The target is ribosomal silencing factor RsfS from Clostridiaceae.

Target sequence: MINNTMETVKIIIKAIDEKKGLDIRILDINNVSNIADFFIIAHGKSTRQVKAIADEIEKSLKEKAVLLGHKEGYRDGKWILLDYIDVVVHVFTEDERAFYGVERVWKDAKDICLDNF

Starting binder sequence: QNREDRKLIAVKDKDGRIMAYVKSPRKKGAKPIAFVNLGPGEMVRIEITKEEFEKIRELAENPKNYEKAIKYLKKLVKEKQ

Here is the predicted structure of the unmutated complex.
Amino acid sequence: MINNTMETVKIIIKAIDEKKGLDIRILDINNVSNIADFFIIAHGKSTRQVKAIADEIEKSLKEKAVLLGHKEGYRDGKWILLDYIDVVVHVFTEDERAFYGVERVWKDAKDICLDNF
Amino acid sequence: QNREDRKLIAVKDKDGRIMAYVKSPRKKGAKPIAFVNLGPGEMVRIEITKEEFEKIRELAENPKNYEKAIKYLKKLVKEKQ
């Protein structure tokens, strides 16, 4: 059983790495907004890989009894959004990530160094 | 429990591209946030009221209303900038 948000983040990062997700960004938004503690952003090279990344995240968190609040975009696989309430995960294809520029939305948030994992 | 009351709602264009989403806060009393795509590289975030969130939720119940929801959200961006 997971009792803290940072453990959820660690599991998500491991899942993304397992499926070779790219350019992982972890944004600590706790002091900027009340909608979540963290946003995690990554991309894959294809819609198939993006779906595989999302599947691995869901599998890993389900094994720890962490409930998914909402999933969006899975069928198309261009932008999959996984809302775990306190952690929101965005997995894009590379082109879709560039198109939206979602990181810029949170430029006032603290970027957590991946090396801390 | 309270996680079931939390909502994230996405609205899409005709091609299935997510043009906006709104997420309710995890804490009572806080304002929902809308994320709105204004064009390439121009996604913005705004605070919205609970009433505005509910209007988006009602519109998004029918995908035929997604274009109306997007237009409404873009209007809110202009008002709140």

All structures and binding effects here are model predictions, and experiments might show something different.

Step 1. What does the mutation Y21I do to the starting binder, the first parent sequence? Y21, on strand 2, rests against target W79, L81 and H90 and hydrogen-bonds to H90.

Result: Predicted binding is about the same, so the parent sequence stays. I21 keeps target W79 and L81 but loses H90, which suggests that hydrophobic packing matters more here than the hydrogen bond.

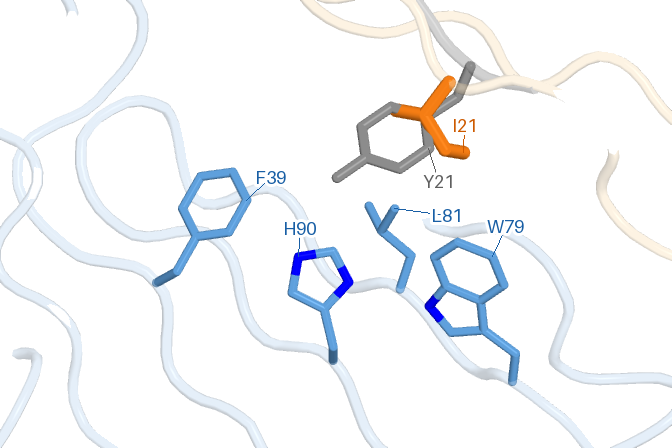
Y21I is shown near target F39, W79, L81 and H90, with the old side chain gray, the new one orange and target residues blue. Only one of the repeated predictions is pictured each time, with dashes for its possible hydrogen bonds; some don't hold up in repeat predictions, and the text doesn't count them.

Step 2. How does the binder fare with K27M/V44L/R45G? Loop residue K27 grazes target N34. On strand 4, V44 grazes target V105, while R45 lies against target V105 and W106, hydrogen-bonds to the V105 backbone and forms a salt bridge with D108.

Result: The combination is predicted to weaken binding and is dropped. M27 makes no lasting contact, and L44 and G45 only brush target V105, although binder P25 gains packing on target I35. Losing the long arginine side chain is the likeliest cause, but this step does not isolate it.

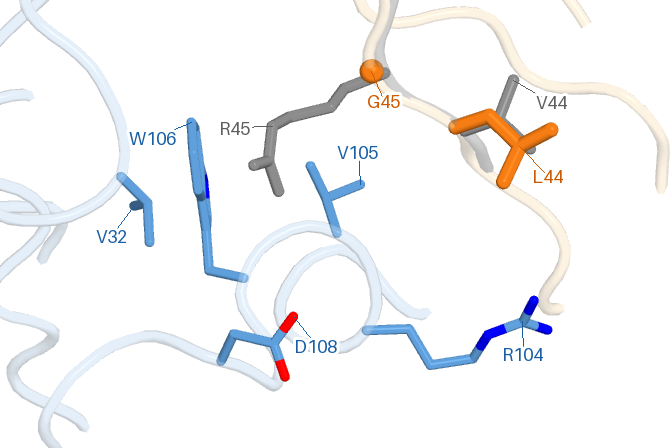
R45G and V44L are shown with target V105, W106 and D108.

Step 3. What follows from R3W/I33Q/P40I? In the binder's loops, R3 skims target I85 and P40 sits against target F99. I33, on strand 3, contacts target I35.

Result: Little change in binding is predicted, and the mutations are not kept. W3 has no stable contact, I40 only skims target F99, and Q33 retains target I35 while hydrogen-bonding to S33. Binder R45 loses its salt bridge to target D108. These gains and losses may be small, or they may cancel.

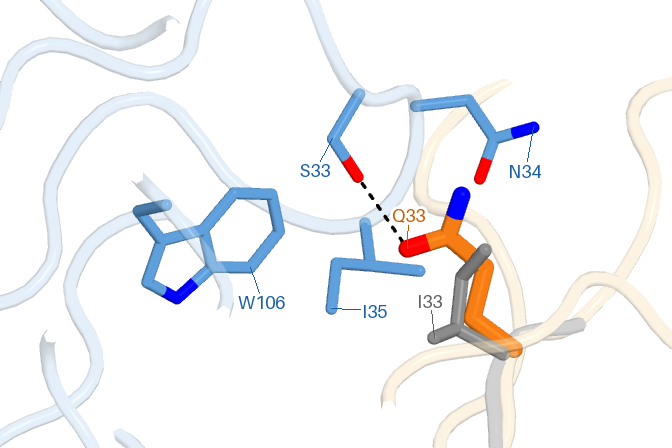
I33Q is shown with target S33, N34, I35 and W106.

Step 4. What is the effect of L8F on strand 1? The leucine lies across target H70, L81 and D83.

Result: Modelled binding stays level, and L8 remains. The ring keeps those partners and adds target E72, while binder R26 gains contacts with target N34, A36 and I85. Possibly offsetting this, binder Y21 loses target H90, and binder K23 loses its hydrogen bond to the target I35 backbone.

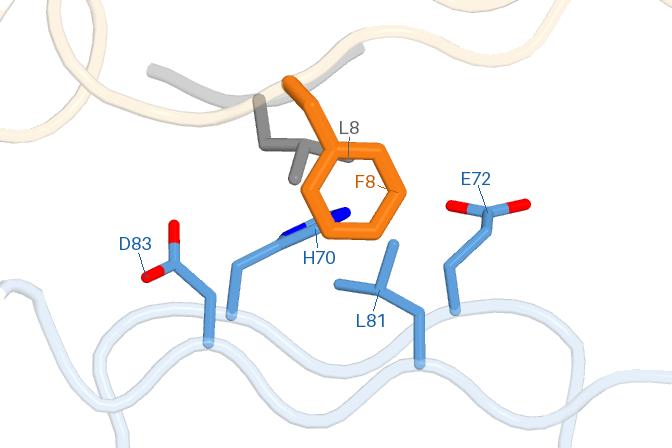
L8F is shown with target H70, E72, L81 and D83.

Step 5. What happens with A10E/R17M/K31R? A10, on strand 1, touches target E72. In the loops, R17 forms a salt bridge with target E96 and leans on F99 and Y100, while K31 grazes target I35.

Result: These mutations are predicted to weaken binding, so the parent sequence stands. E10 puts a negative charge beside target E72, whose salt bridge with binder K12 disappears. M17 keeps only target F99, and R31 still just grazes target I35. Charge repulsion and the lost pairing with target E96 could both contribute.

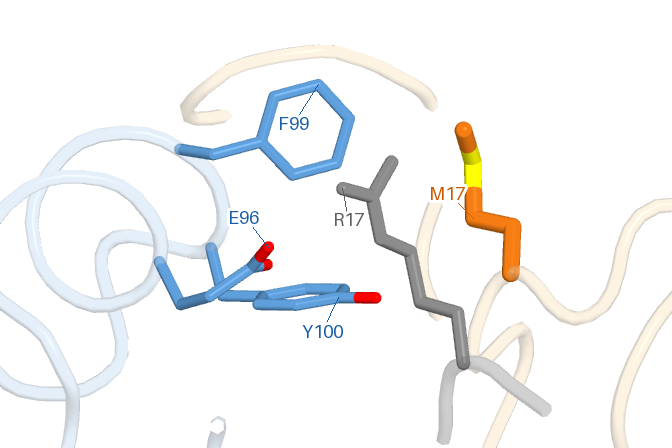
R17M is shown with target E96, F99 and Y100.

Step 6. Does I33L make a difference? The isoleucine on strand 3 sits against target I35.

Result: Predicted binding is essentially unchanged, and I33 stays. The leucine holds target I35 and also reaches W106. Together with the glutamine in step 3, this suggests a position that accepts several side chains.

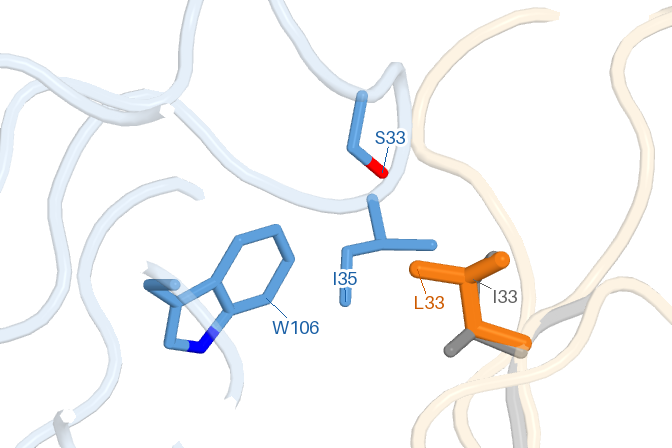
I33L is shown with target S33, I35 and W106.

Step 7. What about P40V, which replaces the loop proline resting on target F99?

Result: The prediction is much like that for the parent sequence, which is retained. V40 has no consistent target contact, while binder R26 gains contacts with target N34, A36 and I85. The proline's packing appears dispensable.

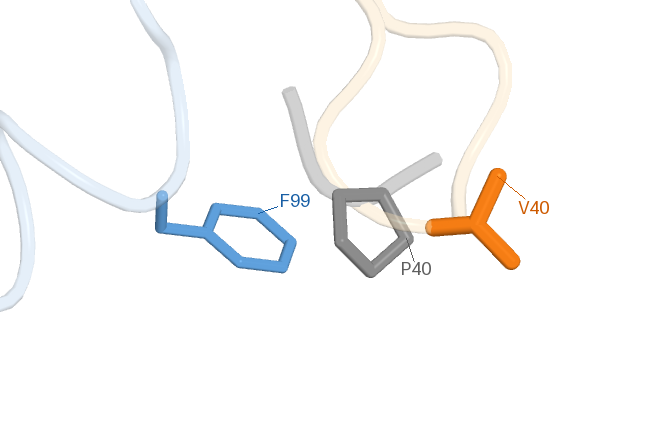
P40V is shown with target F99.

Step 8. How does A30Q affect the binder? This loop alanine touches target N34.

Result: No real shift in binding is predicted, so A30 stays. Q30 meets the same target residue, and binder R26 adds a hydrogen bond to the target A36 backbone. The glutamine finds no hydrogen-bond partner, which may be why its extra length brings no benefit.

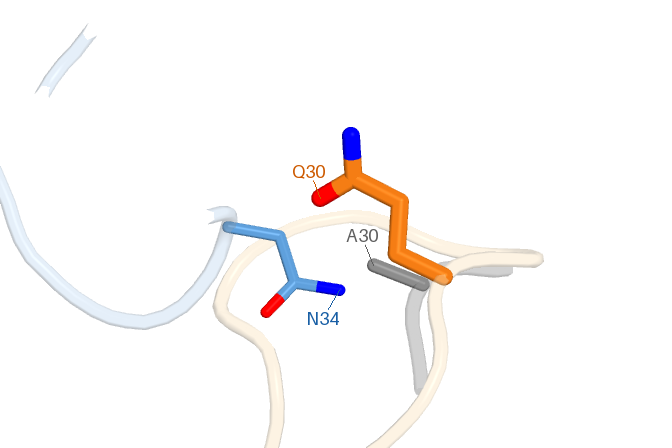
A30Q is shown with target N34.

Step 9. What comes of R26L/P40F/R45L? Loop residue R26 hydrogen-bonds to target N30, pairs backbone to backbone with N34, lies on I35 and A36, and forms salt bridges with D37 and D86. P40 touches target F99, and R45 engages target V105, W106 and D108.

Result: The set is predicted to weaken binding and is discarded. L26 touches only target I85, and F40 has no lasting partner. L45 still rests on target V105 and W106 but cannot supply the hydrogen bond or salt bridge. Removing both arginines from beside acidic target residues is a plausible cause, though their shares cannot be separated.

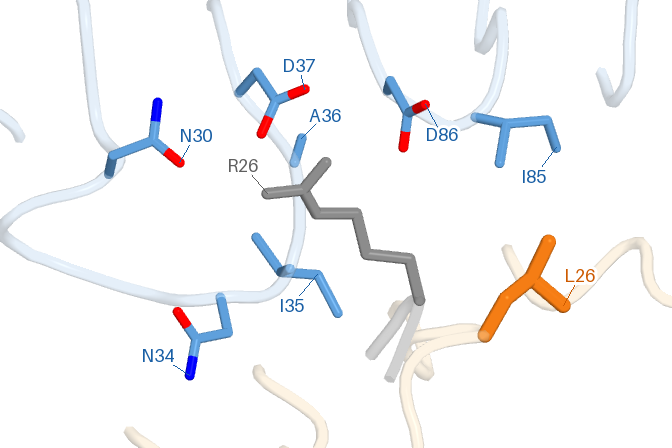
R26L is shown with target N30, N34, D37, I85 and D86.

Step 10. What does R26A do alone? It removes the arginine that reaches target N30, N34, I35, A36, D37 and D86.

Result: Computed binding holds about steady, and the parent sequence keeps R26. A26 makes a backbone hydrogen bond with target I35 and touches I85. Neighboring binder K27 now contacts target N34 and forms a salt bridge with D37, so it may compensate. A residue with many contacts can still be replaceable.

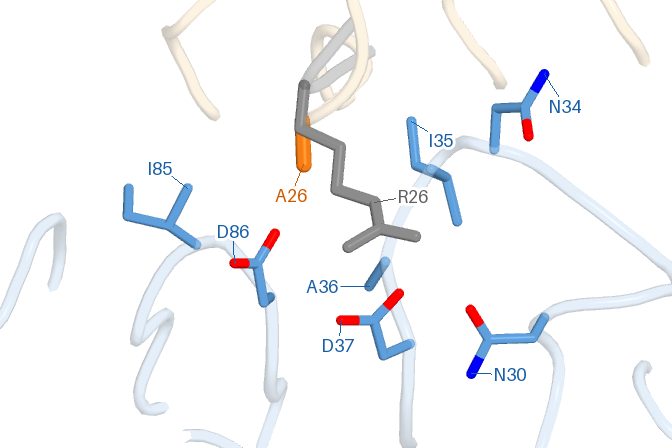
R26A is shown with target N34, I35, D37, I85 and D86.

Step 11. How does K23I on strand 2 play out? The lysine lies against target I35, D83 and V88, with a salt bridge to D83 and a hydrogen bond to the I35 backbone.

Result: K23I is predicted to strengthen binding and enters the parent sequence. I23 touches only target I35, but binder R6 now forms a salt bridge with target D83 and hydrogen-bonds to the backbones of I35 and I85. A compact hydrophobic residue may suit this spot while leaving the polar partners to R6. The gain comes despite binder K12 losing its salt bridge with target E72.

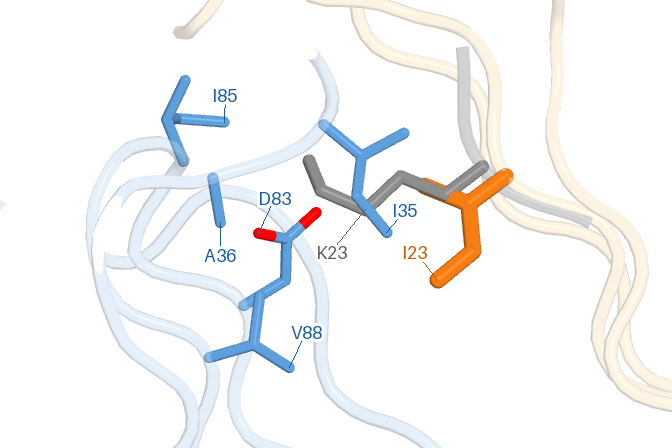
K23I is shown with target I35, D83, I85 and V88.

Step 12. What is the outcome of I18F/F35K/V44A? Loop residue I18 contacts target W79 and hydrogen-bonds through its backbone to Y100. F35, on strand 3, sits among target I35, F39, V105 and W106, and V44 brushes target V105.

Result: This combination is predicted to weaken binding greatly and is not carried forward. The binder can no longer be placed reliably on the target, so there are no new contacts to interpret. A lysine charge in a hydrophobic patch is a reasonable suspect, but added bulk at position 18 or a smaller strand residue at 44 could also matter.

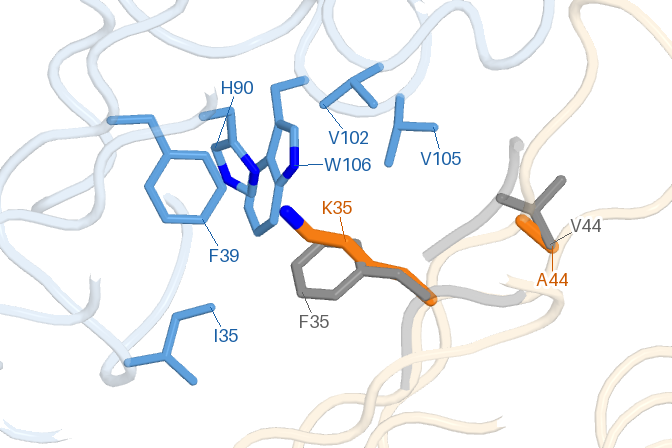
F35K and V44A are shown with target I35, F39, V105 and W106.

Step 13. What does F35H do by itself? It replaces the same ring that lies among target I35, F39, V105 and W106.

Result: The mutation is predicted to strengthen binding by a large margin, and it joins K23I in the parent sequence. H35 gives up the other partners but both rests on and hydrogen-bonds to target W106. Binder K12 also regains its salt bridge with target E72. Histidine probably suits this site because it offers a flat ring together with a well-placed polar atom, without needing to carry a charge.

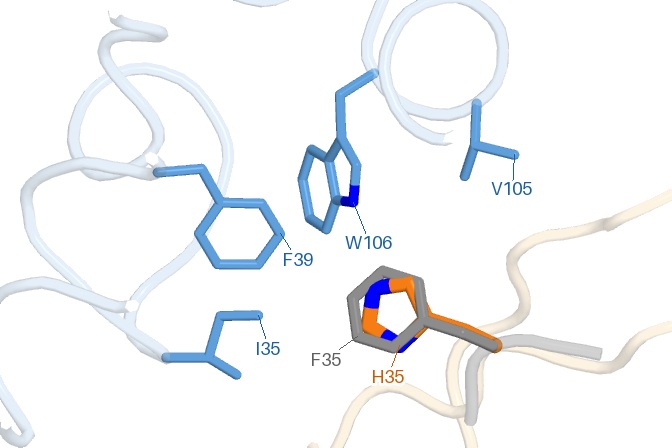
F35H is shown with target I35, F39, V105 and W106.

Step 14. With H35 in place, what happens when I23K restores the original lysine? I23 currently touches target I35.

Result: The reversal is predicted to weaken binding sharply, so I23 stays. K23 contacts target I35 and V88 and takes over the D83 salt bridge and the I85 backbone hydrogen bond, both of which binder R6 loses. This supports the inference that the lysine competes with R6 for the same partners.

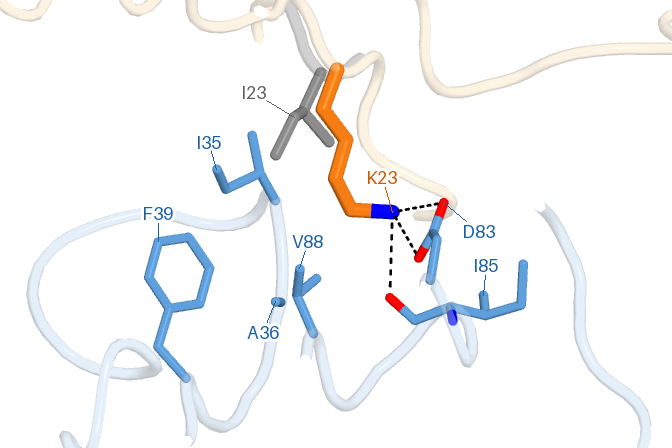
I23K is shown with target I35, D83, I85 and V88.

Step 15. How does the binder respond to the loop mutations R6K/I18V/R26K? R6 bonds to target D83 and the backbones of I35 and I85. I18 meets target W79 and Y100, and R26 engages target N30, N34 through D37, I85 and D86.

Result: Together they are predicted to weaken binding severely, and the parent sequence is unchanged. K6 has no stable contact and K26 keeps only target I85, whereas V18 retains target W79 and Y100. Lysine preserves charge but lacks arginine's broad hydrogen-bonding group, which may explain the loss. Since R26A is tolerated in an earlier parent sequence, suspicion leans toward R6K, without proof.

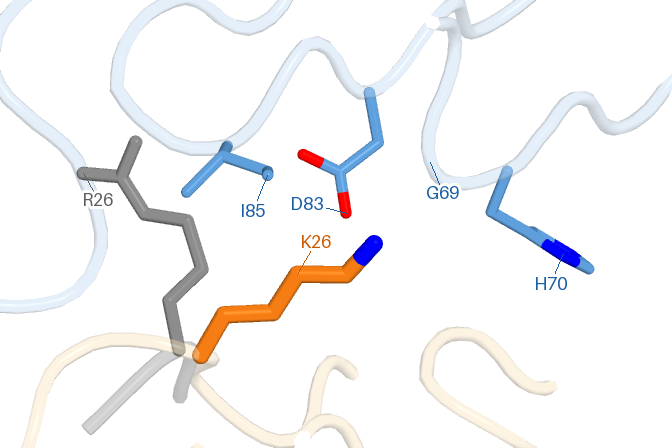
R26K is shown with target G69, H70, D83 and I85, with the old binder overlaid on the new pose.

Step 16. What does D15N/Y21R/R45A bring? Loop residue D15 skims target D76, Y21 lies on target W79, L81 and H90, and R45 engages target V105, W106 and D108.

Result: The mutations are predicted to weaken binding and are set aside. N15 has no lasting contact. R21 keeps target W79 and L81, loses H90, and adds a salt bridge to E72 and a hydrogen bond to the W79 backbone. A45 merely grazes target V105 and W106. Losing R45 again is a likely cost, and a charge at the largely hydrophobic position 21 may be another.

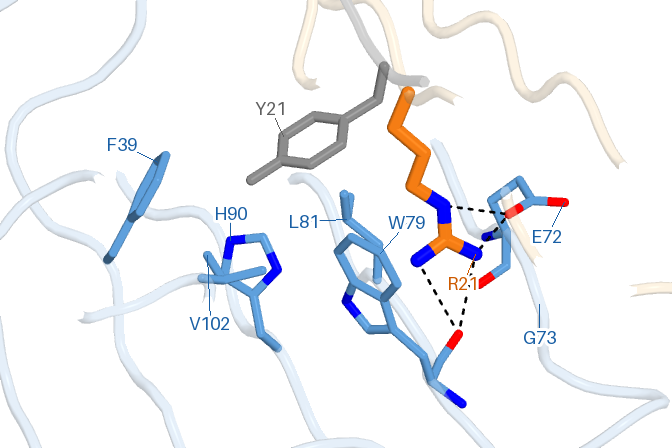
Y21R is shown with target E72, W79, L81 and H90.

Step 17. What is the effect of Y21F/K27T/N37L? Y21 contacts target W79, L81 and H90, and K27 hydrogen-bonds through its backbone to target N34. N37, on strand 3, touches target Y100.

Result: This set is predicted to strengthen binding and is kept. F21 adds target F39 to the tyrosine's partners, and binder I23 now reaches it too. T27 adds packing and a side-chain hydrogen bond to target N34, while L37 covers target F99 as well as Y100. Closer hydrophobic fit and the new hydrogen bond may all help, but no single mutation can be credited.

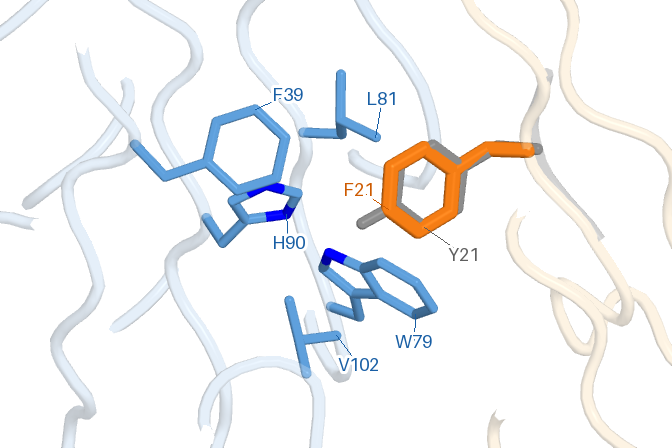
Y21F is shown with target F39, W79, L81 and H90.

The best design overall carries Y21F/K23I/K27T/F35H/N37L. These mutations are predicted to strengthen binding greatly over the start, and the interface is modelled with confidence.

Final binder sequence: QNREDRKLIAVKDKDGRIMAFVISPRTKGAKPIAHVLLGPGEMVRIEITKEEFEKIRELAENPKNYEKAIKYLKKLVKEKQ

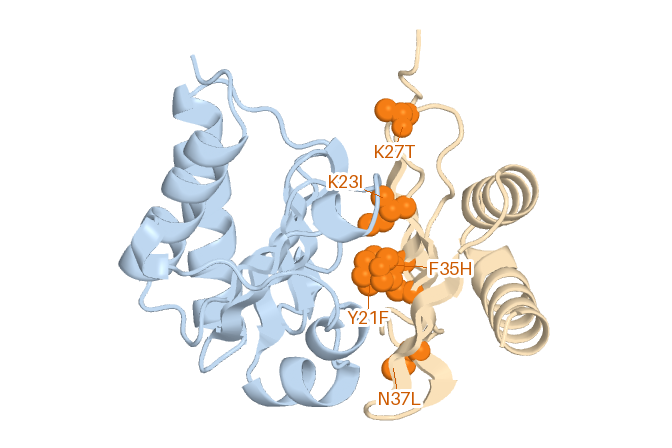
The whole final complex is shown with the target pale blue, the binder pale orange and the side chains that differ from the start as orange spheres.

Against RsfS, the predictions favor a hydrophobic center bordered by positive charges that meet the target's acidic residues. The clearest preferences are isoleucine at binder position 23, beside target I35, and histidine at 35, hydrogen-bonded to target W106. Supported only as a group are phenylalanine at 21 against target F39, W79, L81 and H90, threonine at 27 beside target N34, and leucine at 37 over target F99 and Y100.

Around that center, the predictions favor keeping binder R6 for target D83 and the nearby backbone, R17 for target E96, and R45 for target V105, W106 and D108, although these arginines are only ever replaced alongside other mutations. Binder positions 8, 26, 30, 33 and 40 tolerate the single mutations tried, without a predicted gain.

The clearest thing to avoid is lysine at binder position 23. Combined mutations also argue, less firmly, against an acidic residue at 10 facing target E72, a positive charge at 21 or 35, and treating lysine as an equivalent of an arginine that hydrogen-bonds to the target's backbone.